The binder, a nanobody, covers a surface of the uncharacterized Bacillus subtilis protein YsmA made of β-strands and neighbouring loops and helices. Aromatic side chains and accessible backbone lie there among charges of both signs.

Target sequence: MKLPAYIDMPFQEWKTSFSFFNKVSVRFSETDMFGHMNNVTPFIYFEEVRISYFKKLNMMSENKQTMTVVASQQCDYLRQVMPYEELRIYVKTSAVGSSSLTLHYLGENLEGEPCFTGAVVMVQVSKESGKAVSWTDEEKETLLHTR

Starting binder sequence: EVQLVESGGGVVQPGGSLRLSCAASGFTIRKSLMYWYRQAAGIERELIARILNRYDIAYVDSVKGRFTISRDNSENTMYLQMNSLRAEDTGLYYCAKEDDAAIYGNDKIWGQGTLVTVSS

The two are predicted to dock like this:
Amino acid sequence: MKLPAYIDMPFQEWKTSFSFFNKVSVRFSETDMFGHMNNVTPFIYFEEVRISYFKKLNMMSENKQTMTVVASQQCDYLRQVMPYEELRIYVKTSAVGSSSLTLHYLGENLEGEPCFTGAVVMVQVSKESGKAVSWTDEEKETLLHTR
Amino acid sequence: EVQLVESGGGVVQPGGSLRLSCAASGFTIRKSLMYWYRQAAGIERELIARILNRYDIAYVDSVKGRFTISRDNSENTMYLQMNSLRAEDTGLYYCAKEDDAAIYGNDKIWGQGTLVTVSS
């Protein structure tokens, strides 16, 4: 199995570094006529687990003057996923820059077999101006405290 | 009804060993993602080890090489073998399982805890 470039350590070590996840059961509507999960479906799962993750970190607020936007994201597919298959969708913080955040994702079946991996780069921006806004030191510490 | 009951805690000198047990009922431990956490006084619980199967075990760095998580499927019991204990290992040790009913976020079902005291 060839590793994606964003995985810069042995795969088993990277895989076991995750702790936070959502569970999903793949809906039939999320599969194609060839009997496996649609290639775009993991991006929906990544968004959902990211929201759960930010809620756990108390980083969600309706009155915030900032928001995060996706600058880039990718998914790498390792194993076909069947309708109704149950998955754990993991997320972790990989890096925190000045105003950026890199998250990694891992989709596993309940037997612990990797099905897909992913990464997203997000940028914190002002709701008013759209310009990048630096994380505070407290925010950086919170984003990196992900055990 | 899911229940987790920890045992095996006690007082031990630094460098000593203890083996904790987590007896499970109401589910099959073999098919569940299982955890050990510890909590020192005044601090949040911290994950120390998890097990899905013999090929999928993880430890935090502070316990690697000293602690071994395992399970006995015939007795539906998870274990934590703790060797080379240090004063900083003192705390209340909990076993936990993933909550099968939780979809968003990985909530857990907890045991009552067993106290480990490493006295110098």

Numbering runs sequentially along each chain, without an antibody scheme. All structures and effects on binding described here come from computation, and none has been measured.

The covered surface includes the target strand from Phe20 to Ser25, the helix and loop residues just before it, strand residues Glu86, Arg88, Tyr90 and Glu108, and the loop from Leu110 to Gly112. Each variant is built on, and compared with, the best design so far, called the incumbent.

D100E+N106Y changes the binder's CDR3. Asp100 forms a salt bridge with target Lys23, while Asn106 hydrogen-bonds to the target backbone at Ser19 and Phe21 and rests against Phe20 and Phe21. Predicted affinity decreases sharply, and the starting design stays the incumbent. The model finds no reliable binding pose, so new contacts cannot be assigned. Tyrosine may be too bulky so near the strand, though the longer acid at position 100 could also contribute.

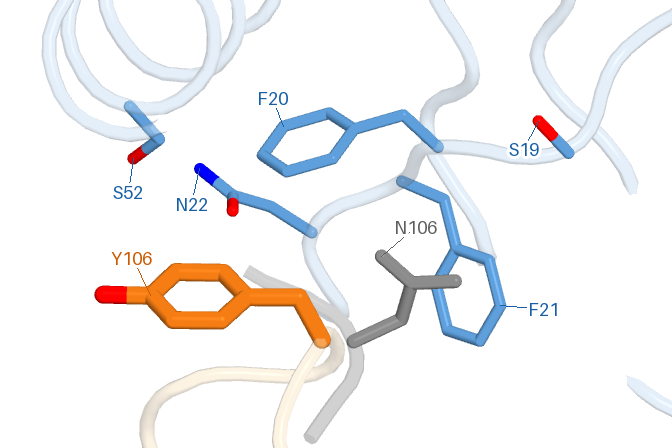
N106Y beside target Ser19, Phe20, Phe21, Asn22 and Ser52, with the old side chain gray, the new one orange and target residues blue. These views use one predicted model apiece and draw its polar contacts as dashes; the text counts only contacts that most of the models share.

A102S+Y104D alters CDR3 residues with only glancing contacts, Ala102 with target Lys23 and Tyr104 with target Asn22 and Ser52. The modelled interaction is about as strong as before, and the incumbent stays. Binder Ser102 and Asp99 gain backbone hydrogen bonds to target Lys23, Asp104 brushes the same strand, and binder Glu44 pairs with target Arg147. Meanwhile, binder Gly105 trades its bond to target Asn22 for one to Phe21, Asp100 loses its salt bridge, and Asn106 lets go of target Ser19. Gains and losses plausibly cancel.

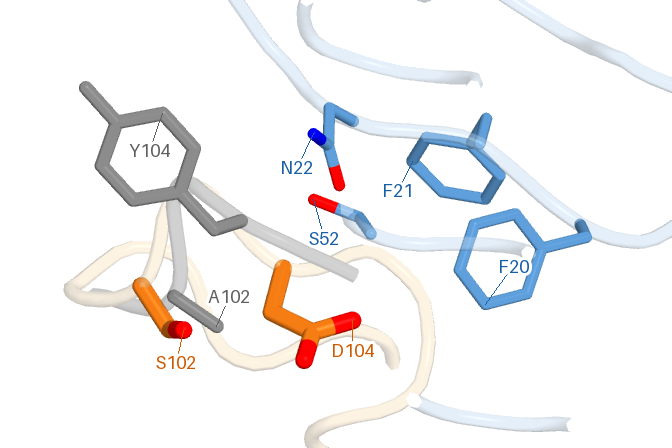
Y104D and A102S with target Phe20, Phe21, Asn22 and Ser52.

In S32T+Y55D, the outgoing CDR1 serine has no lasting contact, and the CDR2 tyrosine bonds through its backbone to target Gln12. The pair is expected to help, and this variant becomes the incumbent. Asp55 keeps the backbone bond, and Thr32 grazes target Arg88. The clearer change is next door, where binder Lys31 gains a backbone hydrogen bond to target Arg88 and lies against target Glu111 in a salt bridge. CDR1 may be better seated, but neither mutation can be credited alone.

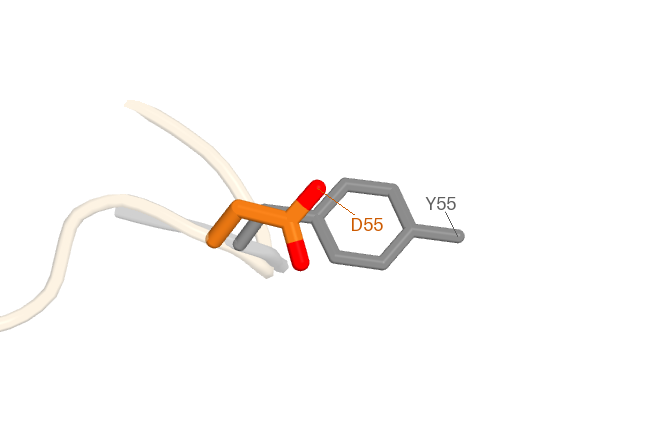
Y55D, with no target residue close enough to draw.

R54A+I103R+K108L replaces binder Arg54 and Lys108, neither in steady contact, and Ile103, whose backbone pairs with that of target Lys23. Predicted affinity increases, so all three mutations are carried forward. The contacts do not explain why: Arg103 approaches the likewise positive target Arg27, and binder Asn106 stops packing against target Phe20.

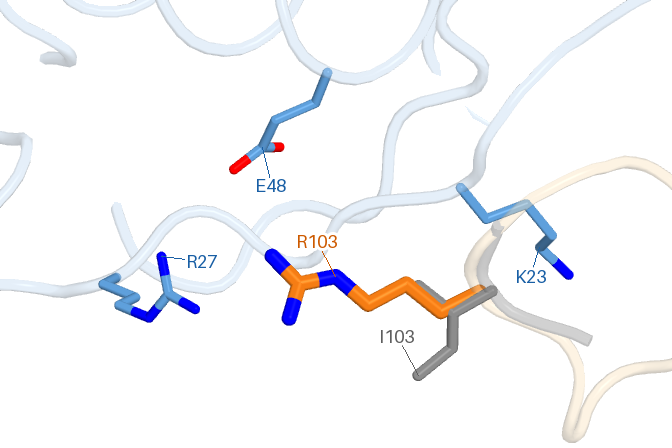
I103R with target Lys23, Arg27 and Glu48.

K31M+T32Q falls in CDR1, where Lys31 engages target Arg88 and Glu111 and Thr32 lightly meets Arg88. By the model, this variant is probably less likely to bind, and it is set aside. Met31 keeps the backbone bond and nestles against target Leu110 and Glu111, but cannot form the salt bridge. Gln32 only skims target Lys23 and Arg88. Elsewhere, binder Asp55 loses its bond to target Gln12, while Asn106 regains target Phe20. The missing charge at position 31 is a reasonable suspect.

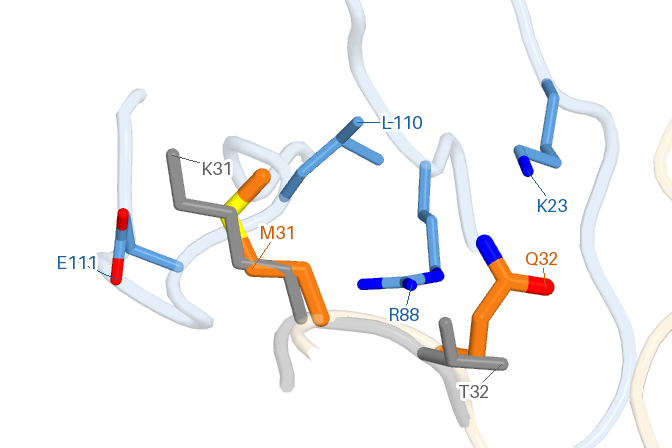
K31M and T32Q with target Lys23, Arg88, Leu110 and Glu111.

K31R exchanges that same lysine, the partner of target Arg88 and Glu111, on its own. Predicted affinity is essentially unchanged, and the incumbent keeps Lys31. Arginine preserves both the backbone bond and the salt bridge and adds packing against target Leu110, while CDR3 gains some contacts and sheds others. Either long, positive side chain appears to suit this acidic spot.

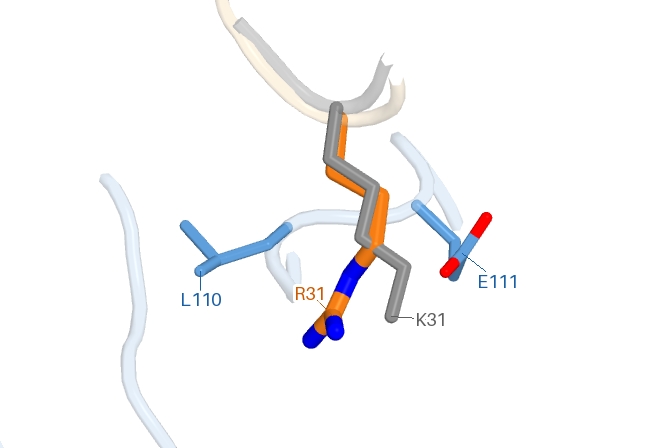
K31R with target Leu110 and Glu111.

E98D shortens the CDR3 glutamate that forms salt bridges with target Lys23 and Arg88. The modelled interaction gets far weaker, and Glu98 is retained. No trustworthy pose emerges. Since aspartate carries the same charge with one methylene fewer, reach is the likely issue: the carboxylate seems to need the full length of glutamate to meet both basic partners.

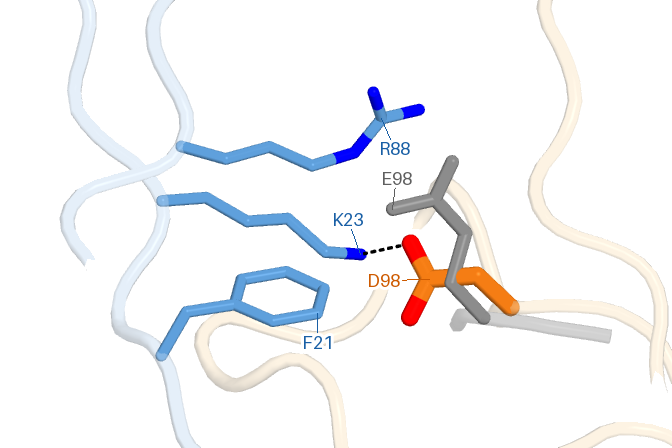
E98D with target Phe21, Lys23 and Arg88.

K31D+E98D combines that shortening with a charge reversal at the lysine paired with target Glu111. The result is expected to be a much weaker binder and is dropped. The model cannot place it with confidence. An aspartate might be repelled by Glu111, but E98D alone already gives a large predicted loss, so the share due to K31D is unknown.

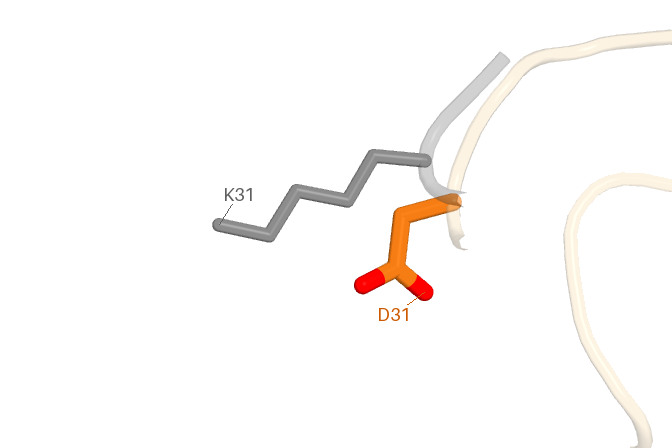
K31D, with the old binder laid onto the new pose and no target residue near enough to draw.

Y35V+L52E+Y104Q changes a lightly touching residue in each CDR. Tyr35 borders target Phe21, Leu52 borders target Arg88 and the Leu110 to Gly112 loop, and Tyr104 borders target Asn22 and Ser52. Together the mutations are expected to hurt badly, and none is kept. With no dependable pose, any reason is tentative. Glu52 would bring negative charge near target Glu111, and valine would remove an aromatic neighbour of target Phe21.

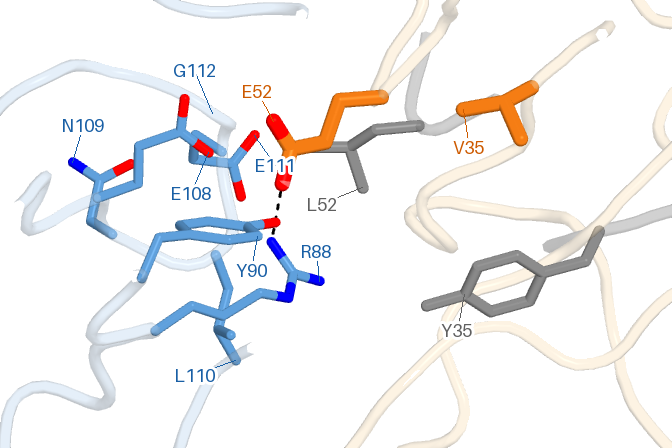
L52E and Y35V with target Arg88, Tyr90 and Glu108 through Gly112.

K31D+L33F+A58L replaces the binder's salt-bridging Lys31, its Leu33, which sits against target Phe21 and Arg88, and its Ala58, which just reaches target Thr16. The model rates this variant far less likely to bind, leaving the incumbent in place. Its position on the target is unresolved. Phenylalanine could crowd the space leucine fills, and Asp31 would give up the attraction to target Glu111, but the three effects cannot be separated.

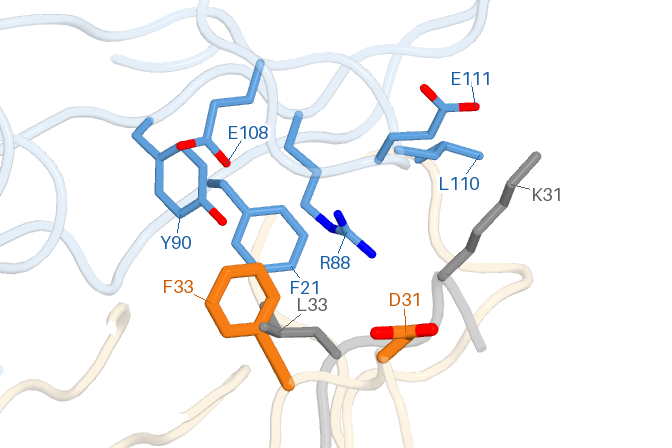
L33F and K31D with target Phe21, Arg88, Tyr90, Glu108, Leu110 and Glu111.

L52A+R103N trims the CDR2 leucine that skirts target Arg88 and the Glu111 loop, and neutralizes the CDR3 arginine near target Arg27. There is a large decrease in predicted affinity, so both residues stay as they were. No credible complex is available to inspect. Both variants that replace Leu52 fare poorly, which suggests that it fills useful space, although neither isolates it and Arg103 may matter too.

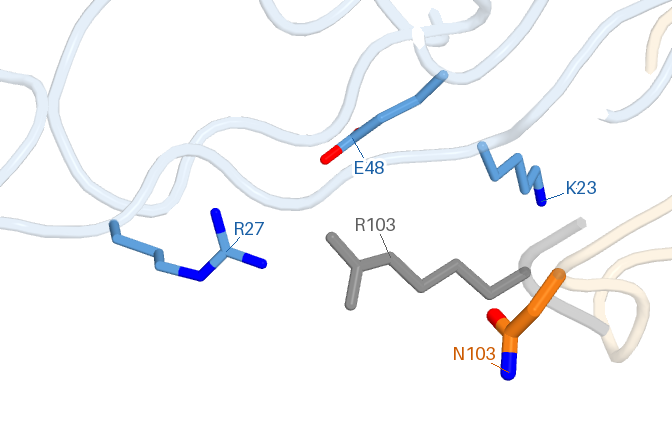
R103N with target Lys23, Arg27 and Glu48.

A58N puts an amide on the CDR2 alanine that grazes target Thr16. It is expected to make little difference and is not adopted. Asn58 leans on Thr16 and hydrogen-bonds to its backbone, and binder Arg103 is no longer close to target Arg27. The new bond may only repay the cost of stripping water from the amide.

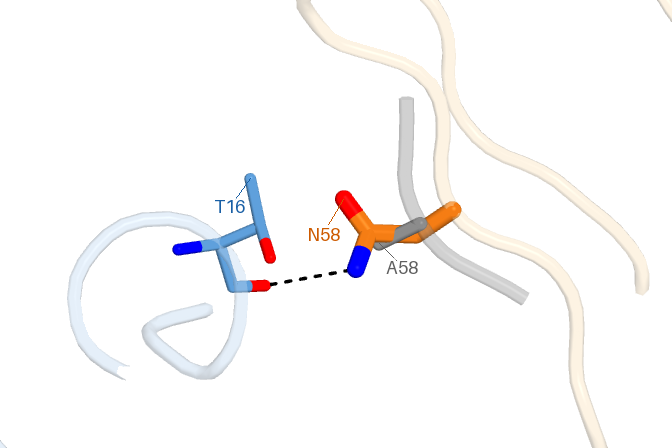
A58N with target Thr16.

D100E+N106I lengthens the acid paired with target Lys23 and replaces the asparagine bonded to the target backbone at Ser19 and Phe21. The modelled interaction gets weaker, and the incumbent stands. Glu100 hardly meets Lys23, and the salt bridge is gone. Ile106 presses against target Phe20 and Phe21 without the hydrogen bonds, while binder Tyr104 picks up target Lys55. The added packing apparently cannot make up for the lost polar contacts.

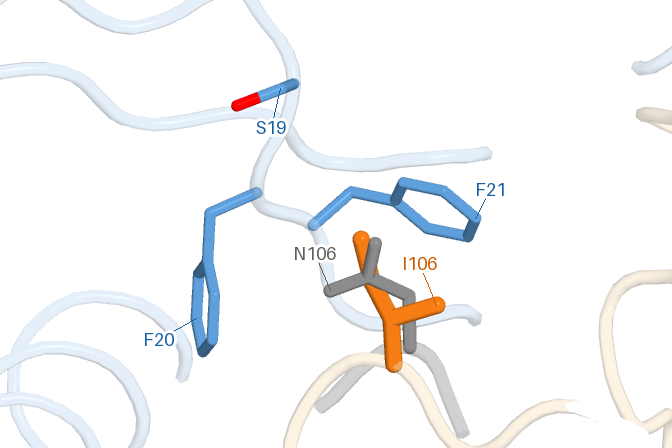
N106I with target Ser19, Phe20 and Phe21.

A102T enlarges the CDR3 alanine in faint contact with target Lys23. This variant is expected to be a stronger binder and becomes the incumbent. Thr102 touches Lys23 just as lightly, so its own contacts offer no explanation. A β-branched side chain might steady the loop.

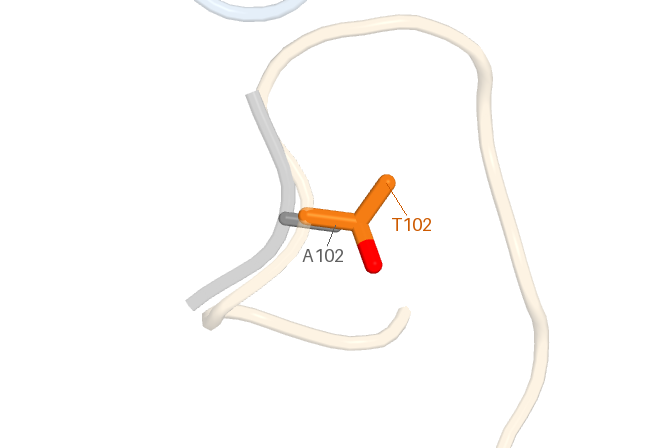
A102T, with no target residue within drawing range.

The best design overall carries S32T+R54A+Y55D+A102T+I103R+K108L. Its predicted affinity is far higher than that of the start, and its interface is modelled with confidence.

Final binder sequence: EVQLVESGGGVVQPGGSLRLSCAASGFTIRKTLMYWYRQAAGIERELIARILNADDIAYVDSVKGRFTISRDNSENTMYLQMNSLRAEDTGLYYCAKEDDATRYGNDLIWGQGTLVTVSS

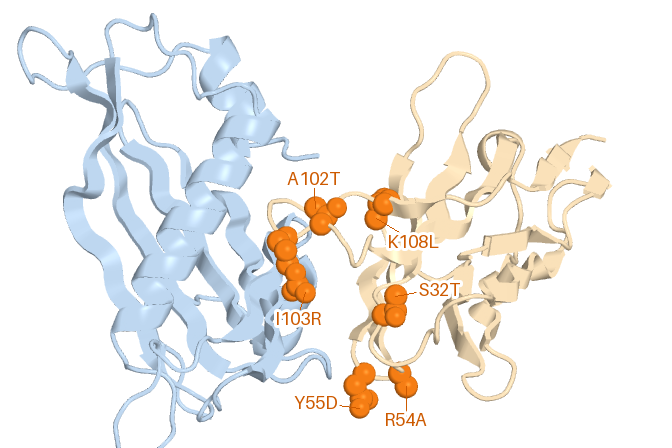
The whole final complex, with the target pale blue, the binder pale orange and side chains that differ from the start as orange spheres.

The predictions favor a binder that follows the target strand around Phe21 and matches the surrounding charges. In CDR3, that means a full-length glutamate at 98 for target Lys23 and Arg88, an aspartate at 100 for Lys23, and a compact asparagine at 106 for the target backbone at Ser19 and Phe21. Binder Gly105 adds a backbone bond to target Asn22, and threonine is preferred over alanine at 102. In the final model, binder Arg103 pairs with the backbone of target Lys23 and forms a salt bridge with target Glu86.

In CDR1, the model favors positive side chains facing target Glu111, supplied by Arg30 and by lysine or arginine at 31, with Leu33 against target Phe21 and Arg88. In CDR2, Arg50 bonds to the target backbone at Thr16 and Phe18, Asn53 does so at Glu111, the Asp55 backbone holds target Gln12, and Asp56 pairs with target Lys15.

The clearest thing to avoid, by these predictions, is shortening binder Glu98. Combined mutations also argue, less directly, against removing the positive charge at 31, enlarging Leu33, replacing Leu52, lengthening Asp100 or putting a bulky hydrophobic residue at 106.